Mutating a nanobody against a Pleosporales rhamnose mutarotase

Target, rhamnose mutarotase: MSSKGLWQPKQPDSASMNKTNQGPRRIGQWLYLRPEKIEEYKKCHAAVWPEVLAQIADSNVKDYSIFLSMHPRPTLFASFKYVGHKFDEDMARMAANPKVQEWWRMTDGMQESPVDGAVGSASGPGWWGQTEEVFYVE

Starting nanobody: QVQLVESGGALVQPGGSLRLSCAASGFTVSSNDMRWYRQAPGKEREWVAGMYLIGGATSYEDSVKGRFTISRDDARNTVYLQMNSLKPEDTAVYYCNVYIGKSYWGQGTQVTVSS

Folding the sequences together gives this model.
């Protein structure tokens, strides 16, 4: 749909059509934190590597928070907003960054995934459990 | 409510091809990690392929790389698994999966590769 007849004018495809910002606007994720790794996890997140912070910023990610709940077992909840135009491309670029990969290998070792068959963030069926947004207000 | 309905499973000869479909409702496939698993008789369910929001666009278990392709049709809210060069070892029930707070599974579709 376009001004020329209310139907699709150009034949966009999945990744380049994400240019219309078709990815999720807000993401919420969770997984377990190994109890013996709690202090190590907090310590490394108090001083996140500059290269990782730069990639997060360059990926159009805003308001990135990670929360820890202790009961019934240590659990991490993360959320962020996506403010870009090319979600799939931004996420792929982040995942291809060698410093981000190194960071994820370290944090994978502190975490335990709820995803069936998960082996880490770099391969396999995934790592963080996705969630349903049930409320939002600006 | 989240529902997943697989289809396209069949009996095929070795070397043949099949395309499986997973029709989704209650959520949008383009906004979630989508996965295929399979379970052969007497075996544990194993991950086969996935499409992911974060960490990469697609990923495959080693034994199916180059033969299987996951894809999606956002307009139909459907995920596909194109399976080429099928082998007897690919015989299994194939399940579609999404994780949204918990795992949701379809009922599966049987693929049998036999001469």
């Amino acid at each position: 749909m376009s001004s020329k007849g209310l139907w699709q004018p150009k034949q966009p495809d999945s990744a380049s059509m994400n240019k219309t910002n078709q990815g999720p606007r807000r993401i919420g994720q969770w997984l377990y934190l190994r109890p013996e790794k709690i202090e190590e996890y907090k310590k490394c997140h108090a001083a996140v590597w500059p290269e990782v912070l730069a990639q997060i910023a360059d990926s159009n990610v805003k308001d990135y928070s990670i929360f820890l709940s202790m009961h019934p077992r240590p659990t991490l909840f993360a959320s962020f907003k996506y403010v870009g135009h090319k979600f799939d491309e931004d996420m792929a670029r982040m995942a291809a960054n060698p410093k981000v990969q190194e960071w994820w290998r370290m944090t994978d070792g502190m975490q335990e995934s709820p995803v069936d068959g998960a082996v880490g963030s770099a391969s396999g069926p995934g790592w963080w459990g996705q969630t349903e947004e049930v409320f939002y207000v600006e | 409510q989240v529902q997943l309905v697989e289809s396209g499973g069949a009996l095929v000869q070795p070397g043949g091809s099949l395309r499986l479909s997973c029709a989704a409702s209650g959520f949008t496939v383009s906004s979630n990690d989508m996965r295929w698993y399979r379970q052969a008789p007497g075996k544990e369910r194993e991950w086969v392929a996935g499409m992911y929001l974060i960490g990469g666009a697609t990923s495959y278990e080693d034994s199916v790389k180059g033969r299987f392709t996951i894809s999606r049709d956002d307009a139909r809210n459907t995920v596909y698994l194109q399976m080429n060069s099928l082998k007897p070892e690919d015989t299994a029930v194939y399940y579609c999966n999404v994780y949204i707070g918990k795992s949701y599974w379809g009922q599966g579709t049987q693929v049998t590769v036999s001469s």

The site combined target strands (R25, I27, W30, F80), helices (F87, D88, M91, W104) and loops, notably P114 to D116 and G124 to E132. Numbering is sequential along each chain and follows no antibody scheme. All structures and outcomes here are computed predictions, untested at the bench.

1. I100V, in CDR3, had an unfavorable predicted effect on binding relative to the starting design. Isoleucine lay against target T131 and E132, whereas valine reached only E132. The pose shifted, and binder Y99 lost its hydrogen bond to target W30 and its packing against Q130, suggesting that the extra carbon helped seat the loop.

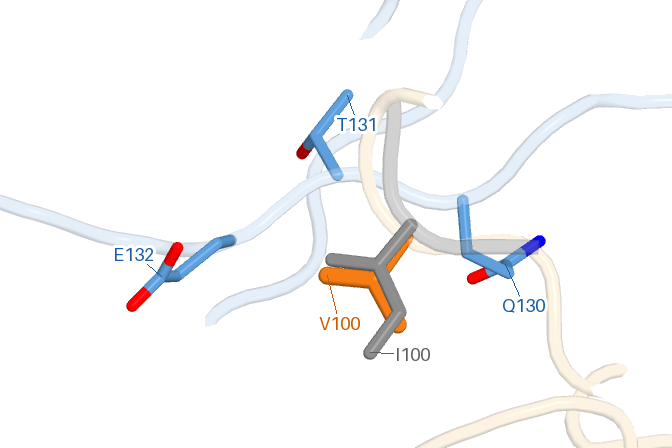
I100V beside target Q130, T131 and E132, with the old side chain gray, the new one orange and target residues blue. These views use one predicted model apiece and draw its polar contacts as dashes; the text counts only contacts that most of the models share.

2. When L53V was applied in CDR2, predicted binding went down. Leucine rested on target P24 and F87, both good partners for a nonpolar side chain. Valine gave these up for a backbone hydrogen bond to target R25. In the altered pose, binder I54 picked up F87, but binder Y52 lost its bond to target G124 and binder I100 left target E132.

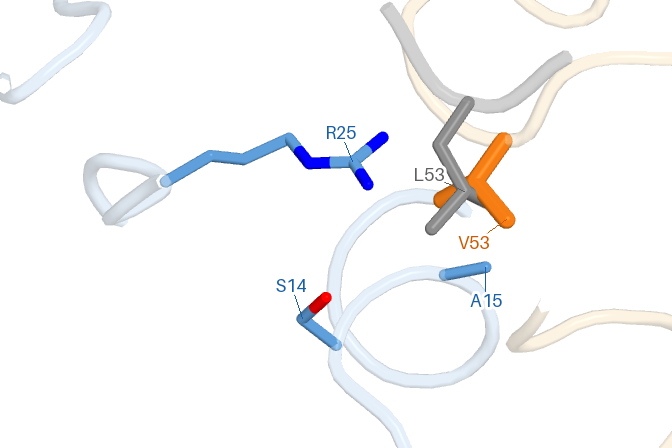
L53V near target S14, A15 and R25, with the old binder superposed on the new pose.

3. The next change was G101Y in CDR3, and the modelled hold on the target became far looser. Glycine had made a main-chain hydrogen bond with the backbone of target Q130. The variant could not be placed reliably, so the cause was unclear, though glycine's conformational freedom may suit that pairing.

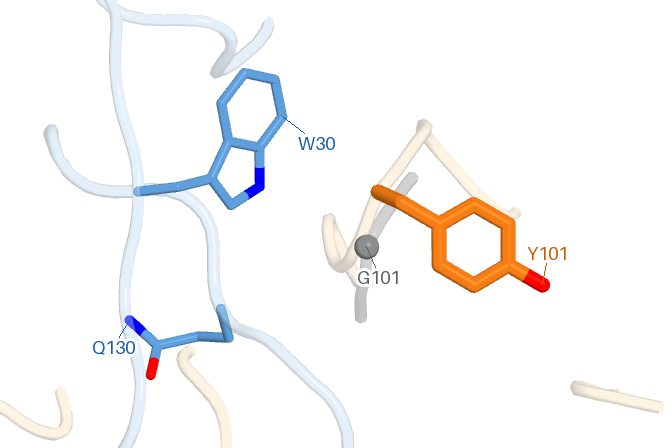
G101Y with target W30 and Q130.

4. Following L53G, predicted binding was greatly reduced. No dependable pose emerged. Glycine removed the whole side chain that had met target P24 and F87, and may also have made CDR2 more mobile.

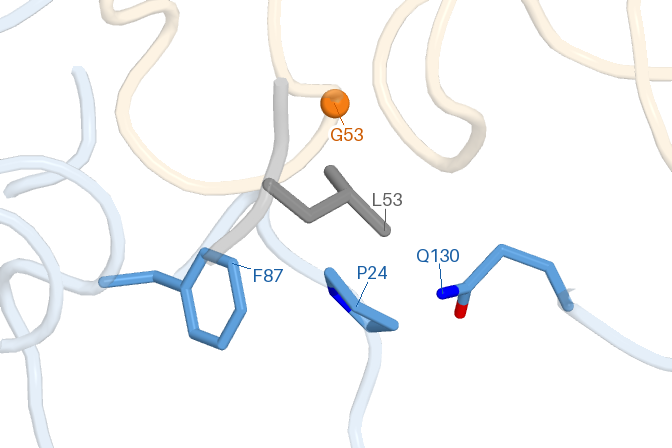
L53G superposed on the earlier pose, with target P24, F87 and Q130.

5. The binder was modified through L53A, and its predicted affinity fell sharply. Placement was again uncertain. Since alanine fared like glycine without sharing its flexibility, the loss of nonpolar surface against target P24 and F87 seemed the likelier explanation for both.

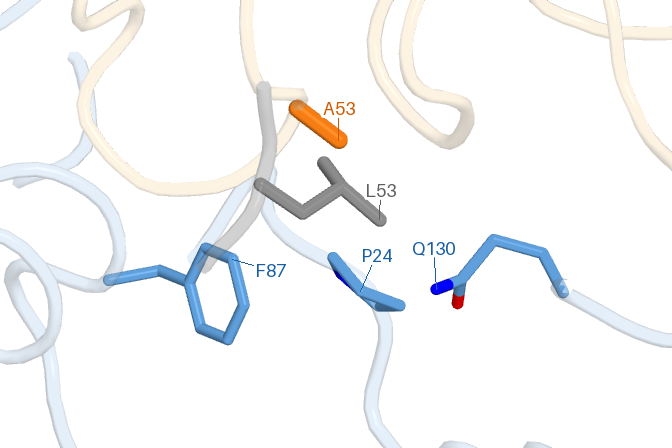
L53A superposed on the earlier pose, with target P24, F87 and Q130.

6. Consider Y52N in CDR2, which improved predicted binding and became the running best. Tyrosine had packed against target P125 and hydrogen-bonded to the G124 and P125 backbones; asparagine kept only the G124 bond. Elsewhere, binder S59 gained a bond to that same backbone, binder S31 met target P24, and binder L53 reached target I27. A smaller polar residue perhaps let these positions settle closer.

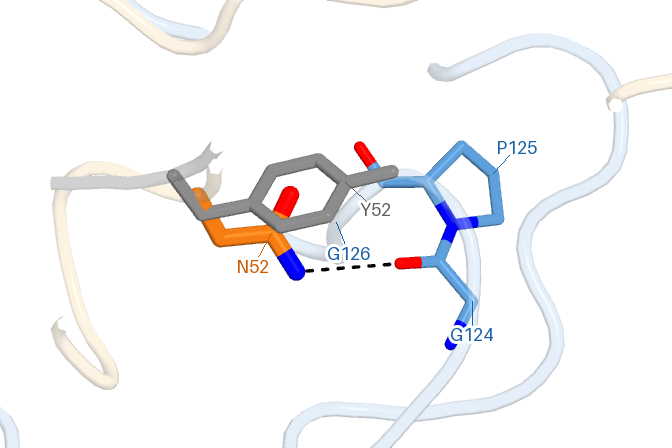
Y52N with target G124, P125 and G126.

7. Adding N32Y in CDR1 had a favorable computed effect on binding, and it was carried forward. Asparagine had no lasting contact, while tyrosine lay against target Q130 and hydrogen-bonded to the T131 backbone. Binder D33 also gained packing and a backbone hydrogen bond with Q130. The ring's reach apparently outweighed two losses: binder S31 left target P24, and a salt bridge between binder R72 and target D88 broke.

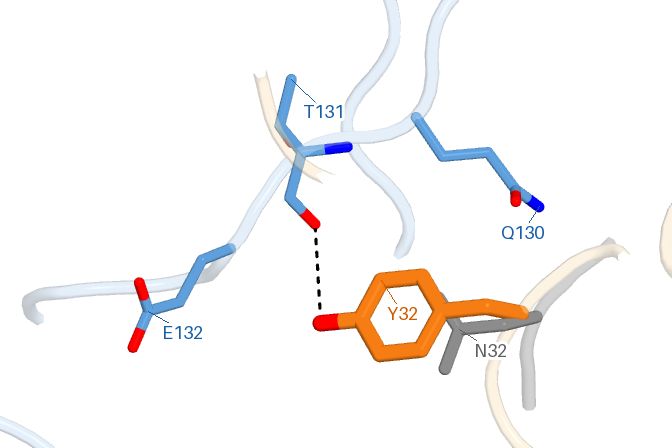
N32Y with target Q130, T131 and E132.

8. When S30Y+S31D+A57G+Y99L was applied, predicted binding went up, giving a new running best in a shifted pose. In CDR1, where S30 had made no stable contact, Y30 packed against and hydrogen-bonded to target T20 and R25. S31 had only grazed target Q130; D31 bonded to it through the backbone and paired its negative charge with target R25. Position 57 in CDR2 had no consistent partner before or after. In CDR3, L99 gave up tyrosine's contacts with target W30, kept P114 and G129, added V115, and exchanged packing against Q130 for a backbone pairing. Binder R35 gained target V115 and binder I54 gained target F80, while binder N52 lost its G124 bond. No single mutation could be credited.

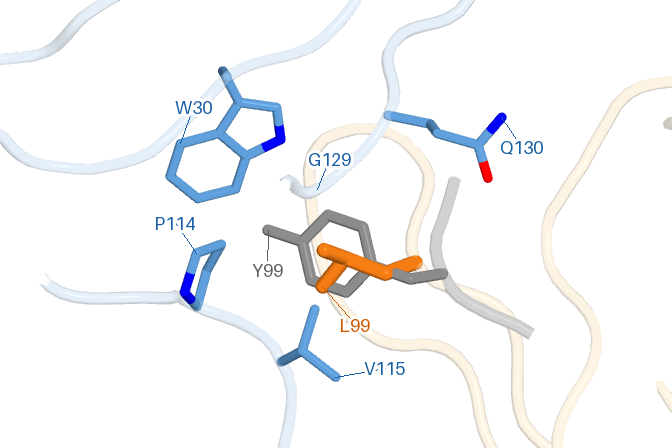
Y99L with target W30, P114, V115, G129 and Q130.

9. With L53W, the modelled hold was looser. Tryptophan lay against target R25 and I27 instead of F87. Binder R35, I54 and S59 lost contacts with target P125, F80 and G124, respectively. As smaller residues had also cost predicted binding, this position seemed to favor leucine's size and shape.

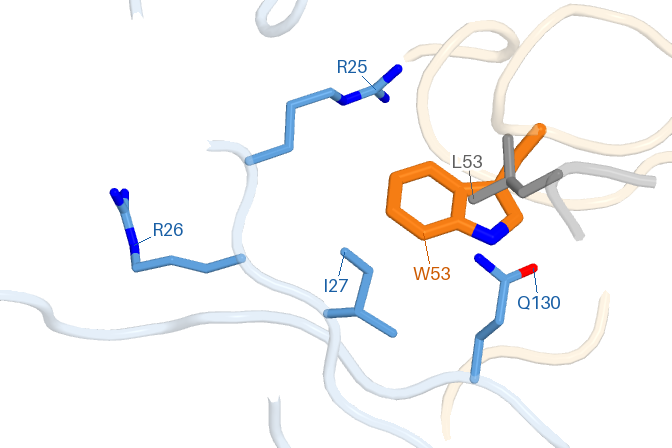
L53W near target R25, R26, I27 and Q130, with the old binder superposed on the new pose.

10. Following L99I, predicted binding was essentially unaltered, so leucine stayed. Isoleucine retained target P114, V115 and G129 and the backbone pairing with Q130. It added target W30, while binder D33 stopped packing against Q130, possibly an even trade.

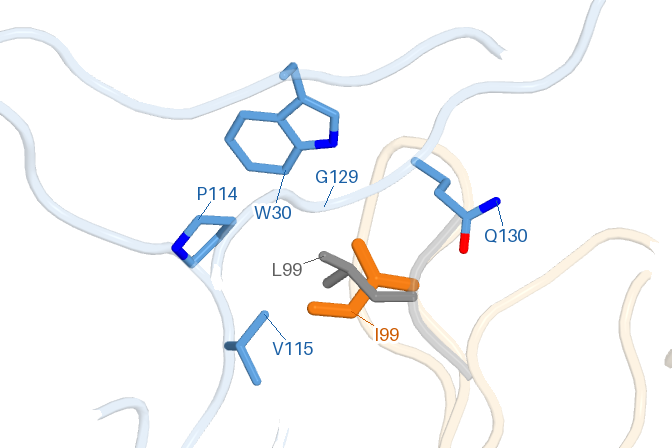
L99I with target W30, P114, V115, G129 and Q130.

11. The running best was modified through Y30L+G55L+G56Y+I100T, and its expected affinity fell. L30 kept only the packing against target T20. In CDR2, the glycines had skimmed the target helix around M91 and A92; L55 instead brushed target S121, and Y56 leaned on D88. T100 traded packing against target T131 and E132 for a backbone hydrogen bond to target W30. The pose moved, the salt bridge from binder D31 broke, and binder L53 and I54 left target F87 and F80. The losses could not be assigned to one mutation.

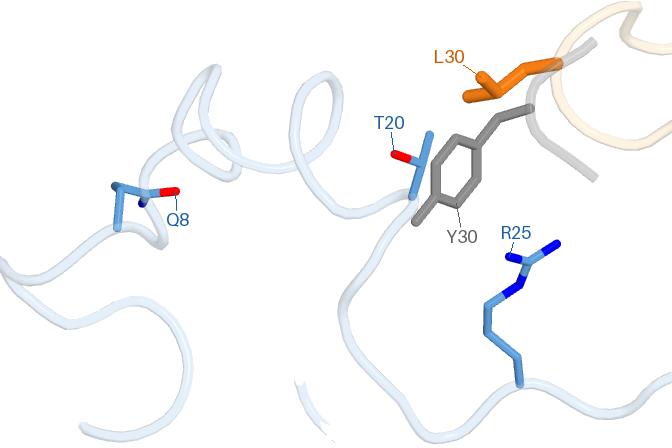
Y30L with target Q8, T20 and R25.

12. Consider L99V, which left predicted binding about the same and was not retained. Valine lost target P114 and V115 but gained W30, keeping G129 and the Q130 backbone pairing. Binder D33 again lost its packing against Q130. Leucine's exact reach appeared dispensable here.

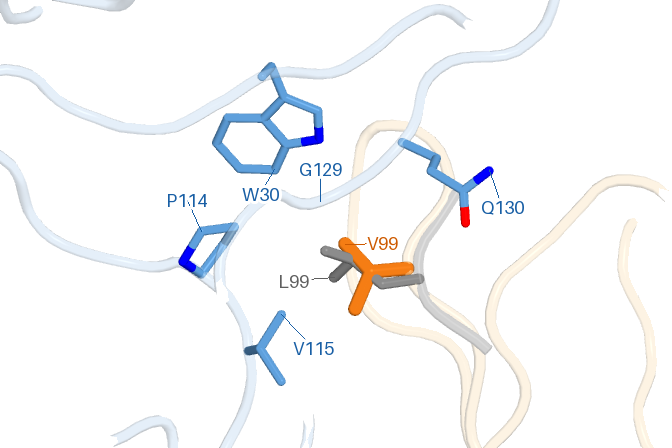
L99V with target W30, P114, V115, G129 and Q130.

13. D33E in CDR1 had a roughly neutral computed effect, and the running best stood. The longer acid kept the backbone hydrogen bond to target Q130 but no longer packed against it, while binder L53 began to. Binder D31 lost its salt bridge with target R25, and binder I54 left target F80. The contacts did not explain why this cost so little.

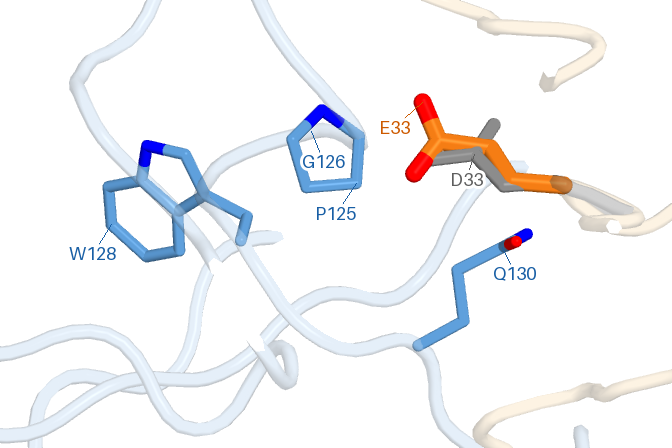
D33E with target P125, G126, W128 and Q130.

14. When Y30W was applied, predicted binding stayed about flat, and tyrosine was kept. The new tryptophan preserved packing against target T20 and the backbone bond to R25, but lacked tyrosine's other hydrogen bonds and its R25 packing. A large aromatic residue with its backbone in place may have been enough.

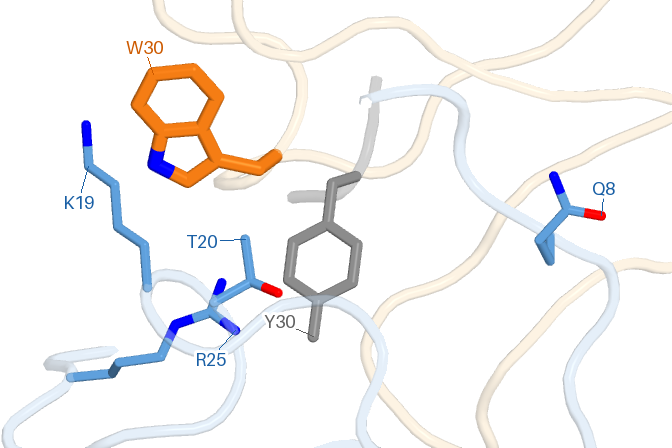
Y30W with target Q8, K19, T20 and R25.

15. The change Y30F+D31Y+Y32F+L99R made the modelled hold far looser. No trustworthy pose was obtained. The mutations removed the hydroxyls at binder positions 30 and 32, replaced the acid paired with target R25, and put a positive charge where leucine had met the nonpolar target P114 and V115. Any of these could have contributed.

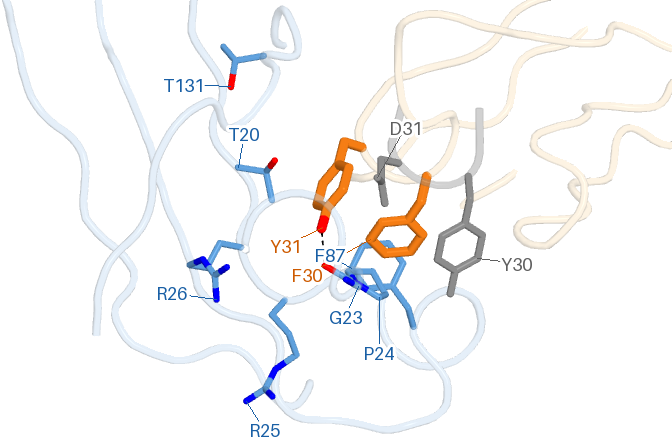
Y30F+D31Y with target T20, G23, P24, R25, R26, F87 and T131.

16. Following L99H, predicted binding was little changed, and leucine remained. Histidine dropped target V115 and the Q130 backbone pairing. Much like the original tyrosine, it hydrogen-bonded to target W30 and packed against W30, P114, G129 and Q130. Binder S103 also gained a hydrogen bond to target D116. A polar ring thus seemed as acceptable here as an aliphatic chain.

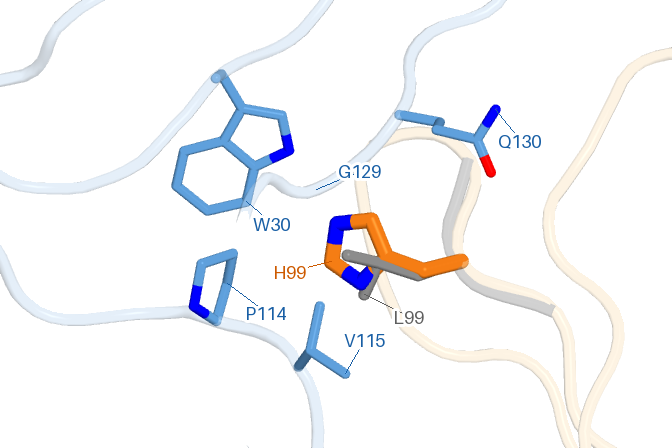
L99H with target W30, P114, V115, G129 and Q130.

17. The binder was modified through Y32F+R35K+G56A+G101F, and its predicted affinity fell steeply. F32 spread from target Q130 onto T131 and E132. K35, in CDR1, stayed against target V115 and P125 but lacked arginine's hydrogen bond to the P125 backbone, and A56 merely grazed target A95. F101 kept the Q130 backbone pairing and added target W30, while binder D31 lost its backbone bond to Q130. The lost hydrogen bonds may have mattered, and G101Y made F101 a suspect, but the contacts did not account for so large a drop.

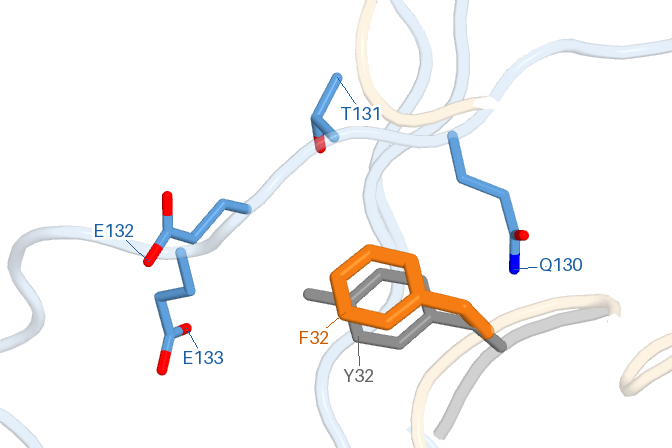
Y32F with target Q130, T131, E132 and E133.

The best design overall was variant 8, carrying S30Y+S31D+N32Y+Y52N+A57G+Y99L. It was predicted to bind far better than the start, with a confidently modelled interface.

Final nanobody: QVQLVESGGALVQPGGSLRLSCAASGFTVYDYDMRWYRQAPGKEREWVAGMNLIGGGTSYEDSVKGRFTISRDDARNTVYLQMNSLKPEDTAVYYCNVLIGKSYWGQGTQVTVSS

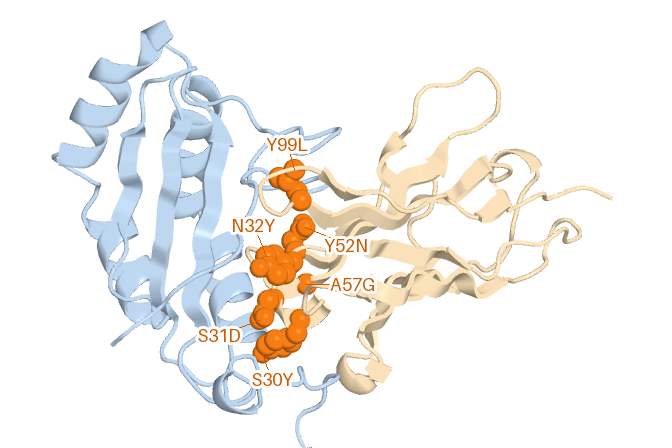
The final complex, with the target pale blue, the binder pale orange and side chains that differ from the start as orange spheres.

The predictions favored a binder that gathered around target Q130, with backbone hydrogen bonds from binder positions 31, 33, 99 and 101 and a tyrosine at 32 lying against it. Facing target T20 and R25, they supported a large aromatic at binder position 30 and aspartate at 31, although those gains came as part of a group. In CDR2 they preferred asparagine to tyrosine at 52 and leucine at 53 against target F87, with binder I54 covering target F80 and W104. In CDR3 they favored isoleucine at 100 against target T131 and E132, and glycine at 101. Binder R35, W47 and S59 held the target's G124 and P125, while framework Y37, R45 and W105 surrounded target D116, though none was mutated alone.

The models allowed latitude at binder position 99, where leucine, isoleucine, valine and histidine were comparable, and at 33, where either acid served. They argued against shrinking or enlarging L53, shortening I100, or placing an aromatic ring at 101.